Designing a minibinder against bacterial single-stranded DNA-binding protein

The site on this bacterial single-stranded DNA-binding protein posed a problem of mixed chemistry. Its strands and loops set exposed aromatic rings among acidic, basic and neutral polar groups, so a partner had to cover greasy surfaces while replacing the hydrogen bonds that polar neighbors would otherwise make with water.

Target sequence: MNNITNDCRFLGRLVSDPNLIKTKNDVDLVTFTLAIPEYRKERTGEKKRNVSYFDFEAWDTGATTIAKYSRKGDEIFVHASARPNNWTDKAGRKNYQVKFRVKEFKLFNYHSDDKETGDTQEEEVTQEEFNTV

Starting binder, 82 residues: GYKIIELVPNMKTEEDGDEFADEFLEIIKKTPRQAINILSSLVDVAKIDGDFDDFIKLAKKGFKKRGMDEELSFLEDVEANQ

Here is the predicted structure of the unmutated complex.
């Protein structure tokens, strides 16, 4: 049963290769940003496309998997929790940021050059190229 | 594109802090809008690792040497709220 009080879902594309960070306690962390397009119709009937950028982090086996198989431009579906990152600088300015902690994800583009040949090609697709998302 | 960056904070010396700051500067160049959120996640790693005091001290020094004022200010806020 999902936790409905902090339950976010995103479908987007990585704006850059993920950043894998290993620690001396073998806790793996990956970070990445997704470009998430949204389309809406203007009063004139014209379609407008806006792109939002959100930051994500994944830990442990999720971190390793995302880092190994995902690259800039790849599509990923993410189920996440919103985490605030609020702080005050030396000048007293308050900064309100948010990052998303990945709970679950699905990869659609498998770019591990060595390992993608054996599977049946996936049909999970959304259709169409980048024009419709 | 950016490559996978392995950051293993074994923060015992000023040289470790300098290396961390140099690698973090590359993250800023490549993904500037993520920088503070990534730094926040690295702070969380340092707290889990138990090396938090060393990490904060040495990272602040490395950032200060390089004029990374926003990142330094973030770490100072983190330190003040511990």
């Amino acid at each position: 049963m999902n936790n409905i009080t902090n339950d976010c879902r995103f479908l987007g594309r990585l704006v850059s290769d993920p950043n894998l960070i290993k620690t001396k306690n073998d806790v793996d962390l990956v970070t990445f940003t997704l470009a998430i397009p949204e389309y809406r119709k203007e009063r004139t009937g014209e379609k407008k496309r806006n792109v939002s950028y959100f930051d994500f982090e994944a830990w442990d086996t999720g971190a390793t998997t995302i880092a190994k198989y995902s690259r800039k431009g790849d599509e990923i579906f993410v189920h996440a929790s919103a985490r605030p990152n609020n702080w005050t600088d030396k000048a007293g300015r308050k900064n309100y940021q948010v990052k998303f902690r990945v709970k679950e994800f699905k990869l659609f583009n498998y770019h591990s050059d060595d390992k993608e040949t054996g599977d049946t090609q996936e049909e999970e697709v959304t259709q169409e190229e980048f024009n419709t998302v | 594109g950016y490559k996978i960056i392995e950051l293993v904070p074994n923060m015992k010396t000023e040289e470790d802090g300098d290396e961390f700051a140099d690698e973090f500067l590359e993250i800023i160049k490549k993904t500037p809008r993520q920088a503070i959120n990534i730094l926040s996640s690295l702070v969380d790693v340092a707290k889990i690792d138990g090396d938090f005091d060393d990490f904060i001290k040495l990272a602040k020094k490395g950032f200060k040497k390089r004029g990374m004022d926003e990142e330094l200010s973030f770490l100072e806020d983190v330190e003040a709220n511990q």

None of these binders was made or assayed, and every structure and binding effect described here is a prediction. Each round applied swaps to the current lead, initially the starting binder, and was judged against it.

Round 1. S73→K and D77→K placed lysines in the binder's fourth helix. S73 had rested against target D89 and hydrogen-bonded to the backbone of target K90, while D77 lay against target W87 and T88. Predicted affinity fell sharply. No reliable bound structure emerged, so repulsion between the added positive charges and target K90 was only a possible explanation.

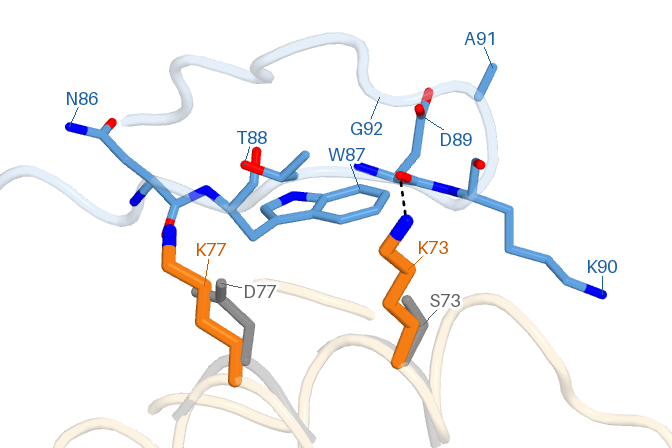
S73→K and D77→K beside target W87, T88, D89 and K90, with old side chains in gray, new ones in orange and target residues in blue. Only one of the repeated predictions is pictured each time, with dashes for its possible hydrogen bonds; only those that persist from model to model count as bonds in the text.

Round 2. S41→W, I48→Q and S73→Y were combined. In the second helix, S41 had hydrogen-bonded to target E57 and K99, and I48 had no consistent partner; S73 adjoined target D89 and K90. The set was predicted to be severely damaging. The complex could not be modelled with confidence, though large rings replacing small serines may have crowded the interface.

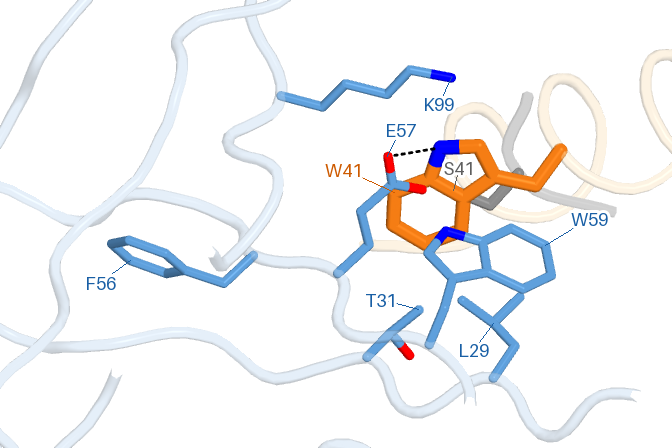
S41→W with target L29, T31, E57, W59 and K99.

Round 3. N10→Y changed a loop residue that grazed target K24, while S73→D and D77→K revisited the positions facing target W87 through K90. The design scored below the current lead. Y10 brushed target N25, D73 kept the backbone hydrogen bond and added a salt bridge to target K90, and K77 bonded to the backbone of target N86, retaining W87 but leaving T88. These plausible contacts did not explain the decline.

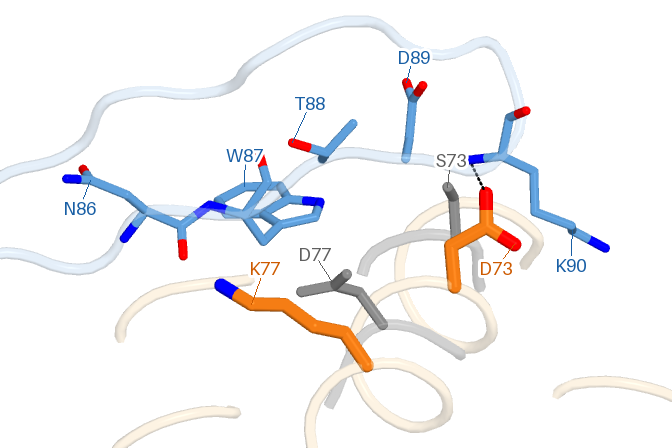
S73→D and D77→K with target N86, W87, T88, D89 and K90.

Round 4. K3→A shortened a strand residue lightly touching target P18 and N19, and F74→M replaced a fourth-helix ring lying against target N85 and W87. The pair was computed to be highly unfavorable. No dependable binding arrangement was found. Flexible methionine may have supported the target's tryptophan less well than a flat ring, but neither swap was tried alone.

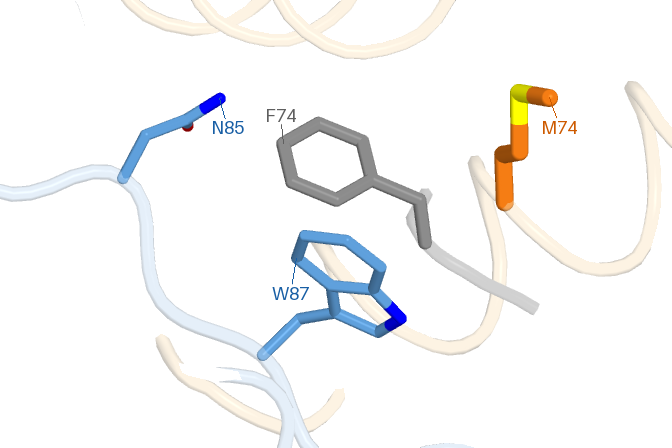
F74→M with target N85 and W87.

Round 5. L7→E and P9→E made the loop after the binder's strand more acidic. L7 had skimmed target K22, and P9 had no regular contact. Predicted affinity fell. E7 found no lasting partner and E9 only grazed target T23 and K24. Nearby lysines thus yielded no salt bridge, and losing proline may have loosened the loop.

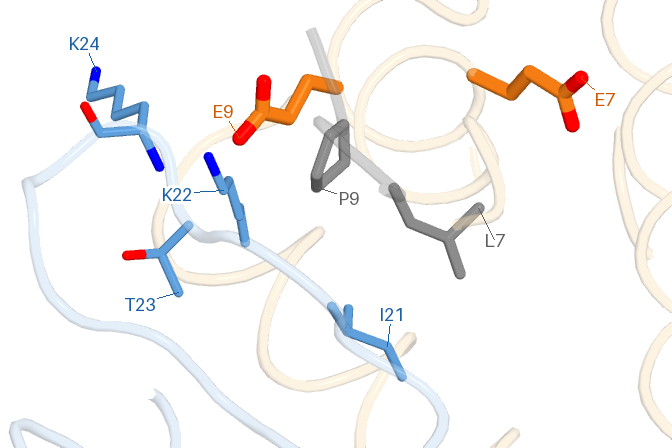
L7→E and P9→E with target I21, K22, T23 and K24.

Round 6. D51→T altered a third-helix residue with no steady target contact, and E76→K reversed a fourth-helix charge at the fringe of target K90. The result was computed to be unfavorable. Neither new residue engaged the target, although binder P9 gained contact with target K24, and binder D44 and I48 with target W59. Placing a positive charge near target K90 may have outweighed those gains.

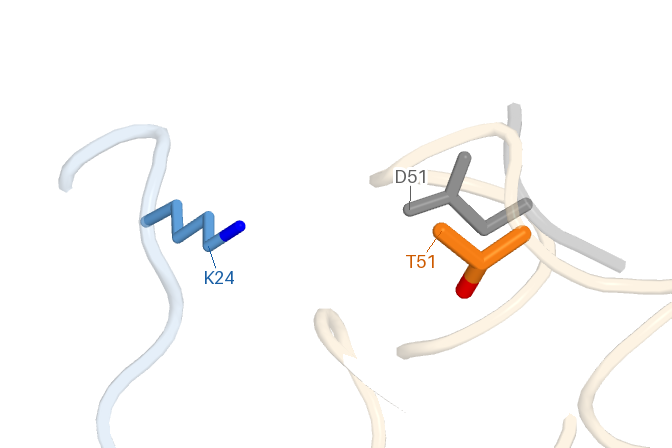
D51→T with target K24.

Round 7. I4→T changed a strand residue that had only brushed target L20. Predicted affinity rose, and this design became the current lead. T4 settled against target K22. Threonine keeps the branched shape that suits a strand, and its smaller, more polar side chain probably fitted better beside a lysine.

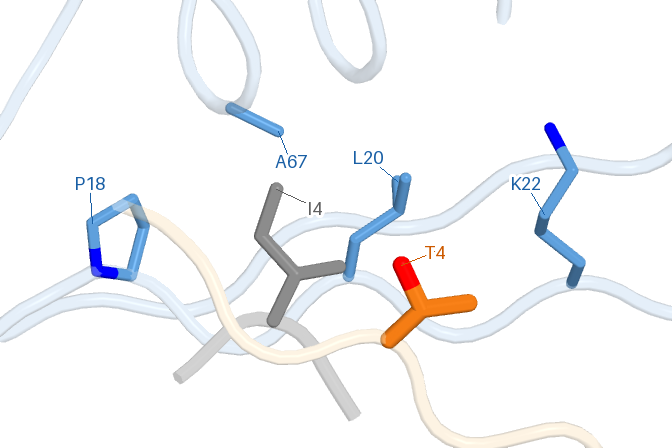
I4→T with target P18, L20, K22 and A67.

Round 8. L7→V shortened a loop residue that, in the current lead, lay against target I21 and shared a backbone hydrogen bond with target K22. The swap was predicted to be tolerated, with little change, and was not kept. V7 touched both residues only lightly, suggesting that those contacts contributed little.

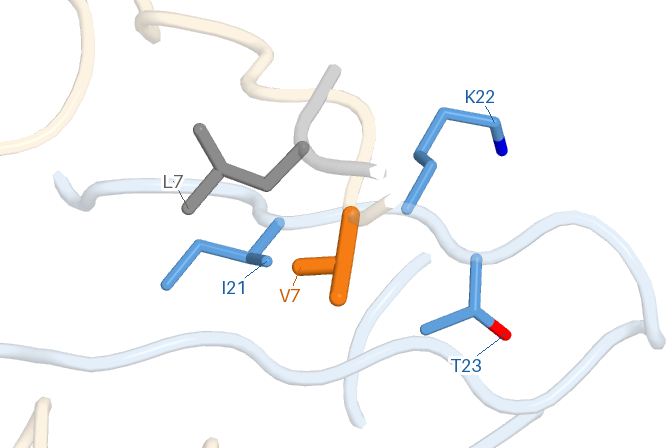
L7→V with target I21, K22 and T23.

Round 9. I38→T replaced a second-helix residue resting against target T31, and D51→N neutralized a residue without a steady partner. The pair was predicted to be advantageous and was carried forward. T38 kept the contact and added a hydrogen bond to target T31, while N51 remained unengaged. Binder T31 also bonded to target N19, and binder S41 met target L29. Matching hydroxyl with hydroxyl was the likeliest benefit, though it was not isolated.

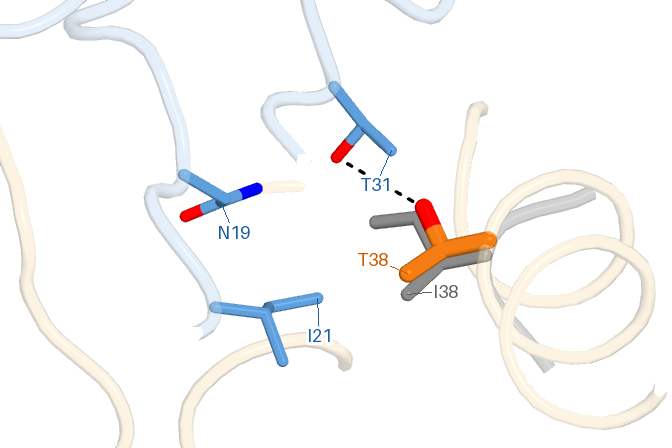
I38→T with target N19, I21 and T31.

Round 10. Y2→S removed a ring near the binder's N-terminus that contacted target P18, L20, A67 and K68, while T38→I took away the hydroxyl bonded to target T31. The design scored below the current lead. S2 retained target P18 and A67, bonding to the latter's backbone. I38 still touched target T31, but hydrogen bonds to that residue from binder positions 34 and 38 disappeared, as did the bond from binder T31 to target N19. Disruption of this polar network may have caused the decline.

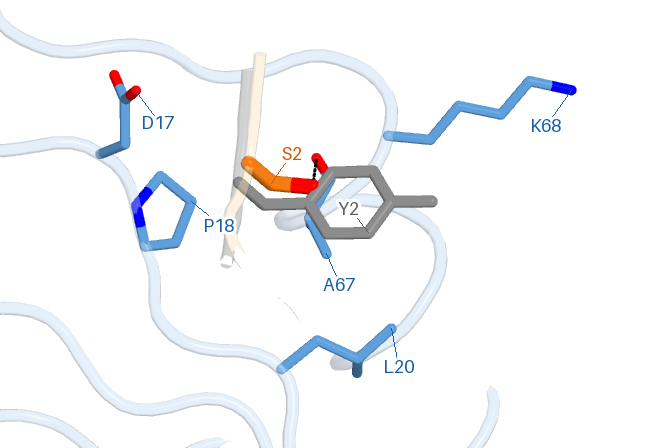
Y2→S with target D17, P18, L20, A67 and K68.

Round 11. L7→V was tried on the newer lead, where L7 rested against target I21. Predicted affinity was essentially unchanged, and the current lead stayed. V7 preserved that contact and made a backbone hydrogen bond with target K22, while binder N10 reached target K24. Either aliphatic side chain appeared adequate.

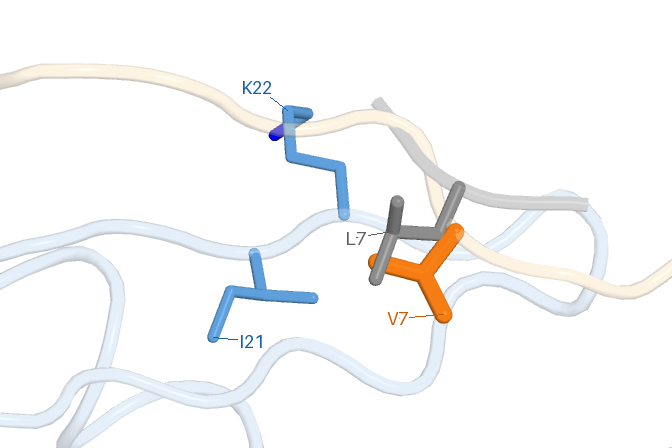
L7→V with target I21 and K22.

Round 12. Y2→S and L7→V were joined by D49→E. Y2 had touched target P18, L20, A67 and K68, L7 had touched target I21, and second-helix D49 had hydrogen-bonded to target N25. The combination was computed to be favorable and became the current lead. S2 kept target P18 and A67, V7 had no steady contact, and E49 retained its bond while lying against target T23 and N25. Binder I48 met target W59, binder T31 switched from target N19 to S16, and binder Q34 left target F32 and T33. Glutamate's longer reach may have helped, but credit could not be assigned to one swap.

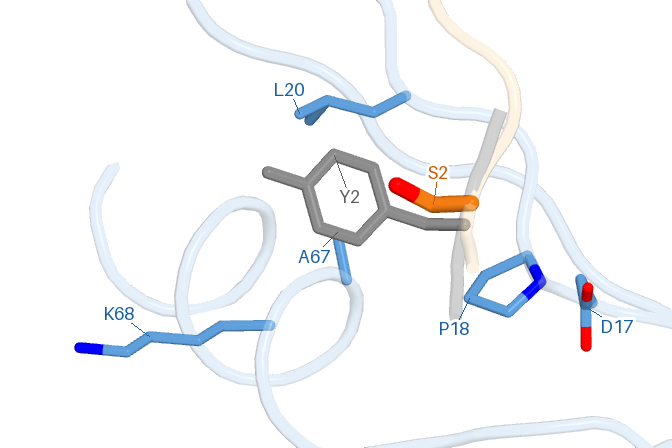
Y2→S with target D17, P18, L20, A67 and K68.

Round 13. I5→V, E70→D and S73→K were combined. Strand residue I5 had paired with the backbone of target L20 and K22 and leaned on I21; E70 had touched target W87, and S73 had bonded to the backbone of target K90. Predicted affinity dropped steeply. V5 kept the pairing but lost target I21, and D70 still met target W87. K73 shifted to target T88 and D89, while binder E76 lost its salt bridge to target K90. As in round 1, lysine at 73 may have disturbed this loop.

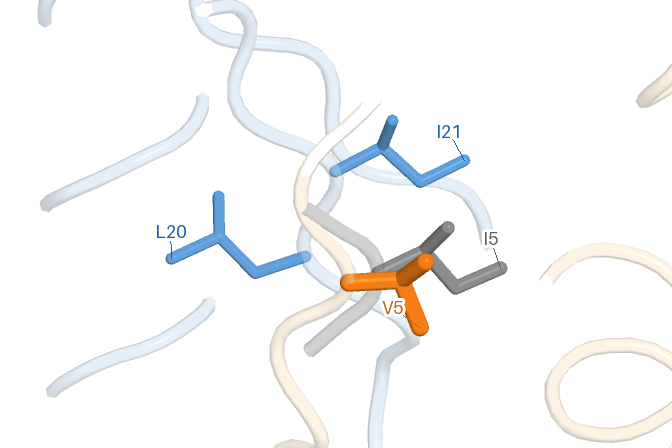
I5→V with target L20 and I21.

Round 14. K3→L changed a residue paired with the backbone of target P18 and L20, M11→P an unengaged loop residue, and D77→S a neighbor of target W87 and T88. Together they were predicted to be damaging. L3 kept the pairing, P11 stayed unengaged, and S77 touched target W87 and bonded to the backbone of T88. Despite gains elsewhere, binder I5, I27 and T31 lost target I21, N19 and S16, respectively. The responsible swap was unclear.

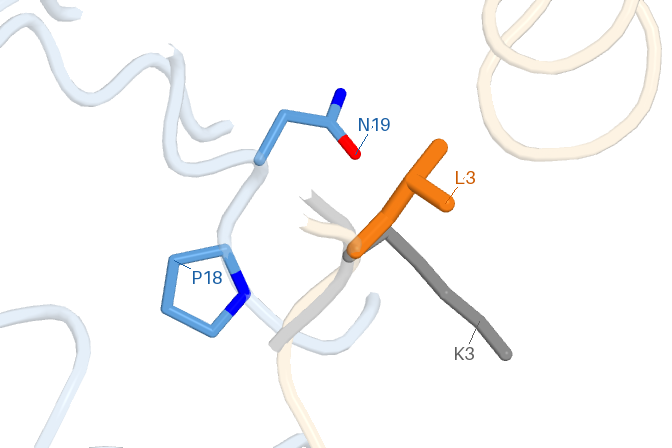
K3→L with target P18 and N19.

Round 15. N10→K altered the residue grazing target K24, and N37→Y replaced a second-helix amide that hydrogen-bonded to target D55, N85 and the backbone of V98. The design scored far below the current lead. K10 remained peripheral. Y37 bonded to target D55 and lay against Q97 and K99, but the bonds to N85 and V98 vanished. A bulky ring probably could not reproduce the compact amide's ability to both donate and accept hydrogen bonds there.

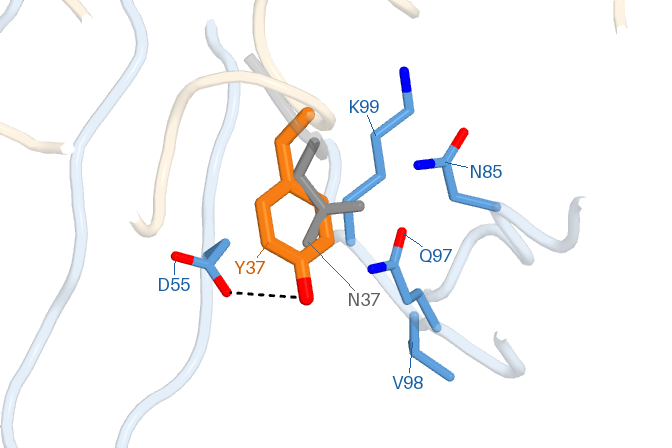
N37→Y with target D55, N85, Q97, V98 and K99.

Round 16. Q34→R replaced a second-helix amide hydrogen-bonded to target N19 and T31. This lone swap was computed to be strongly unfavorable. R34 bonded to target T31 and T33 and reached F32 and D55, but gave up N19. Binder I27, T31 and N37 also lost contacts with target N19, S16 and D55, respectively. The longer, charged side chain seemingly made room for itself at its neighbors' expense.

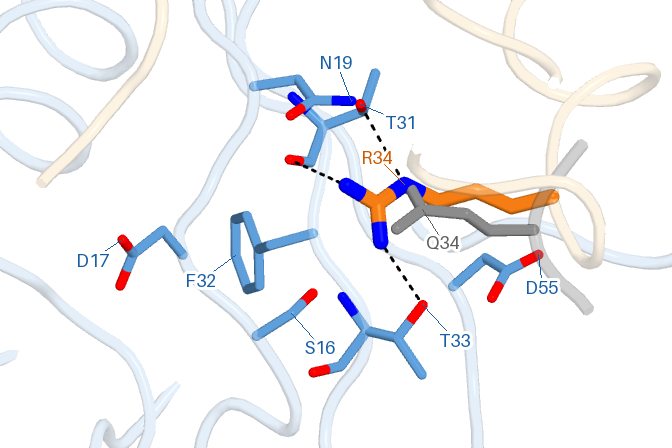
Q34→R with target N19, T31, F32, T33 and D55.

The best design came from round 12 and carried Y2→S, I4→T, L7→V, I38→T, D49→E and D51→N. It scored far above the starting binder in predicted binding, with a confidently modelled interface.

Final sequence: GSKTIEVVPNMKTEEDGDEFADEFLEIIKKTPRQAINTLSSLVDVAKIEGNFDDFIKLAKKGFKKRGMDEELSFLEDVEANQ

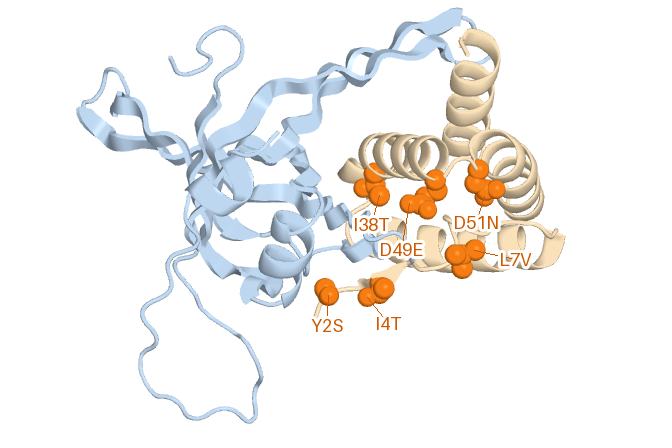
The whole final complex, with the target in pale blue, the binder in pale orange and side chains that differ from the start as orange spheres.

The predictions favored a binder strand whose positions 3 and 5 paired with the target's backbone at P18, L20 and K22, with threonine at 4 and isoleucine at 5. Along the second helix they favored compact, neutral polar groups: Q34 and T38 facing target T31, N37 reaching target D55, N85 and V98, and S40 and S41 bonding to target K99. Nonpolar binder L42, V45 and I48 covered target I21, L29, V27 and W59, with E49 beside target N25. In the fourth helix, the preferred arrangement kept F74 against target W87, and S73 and acidic E76 at target K90.

The clearest evidence supported threonine at binder position 4 and argued against arginine at 34, while position 7 accepted leucine or valine. Less certainly, since the swaps came in groups, the predictions disfavored bulky rings at 37 and 41, acids in the loop at 7 and 9, and lysines at 73, 76 and 77. Overall, they favored small side chains that preserved the surrounding hydrogen bonds over larger ones that merely reached more of the target.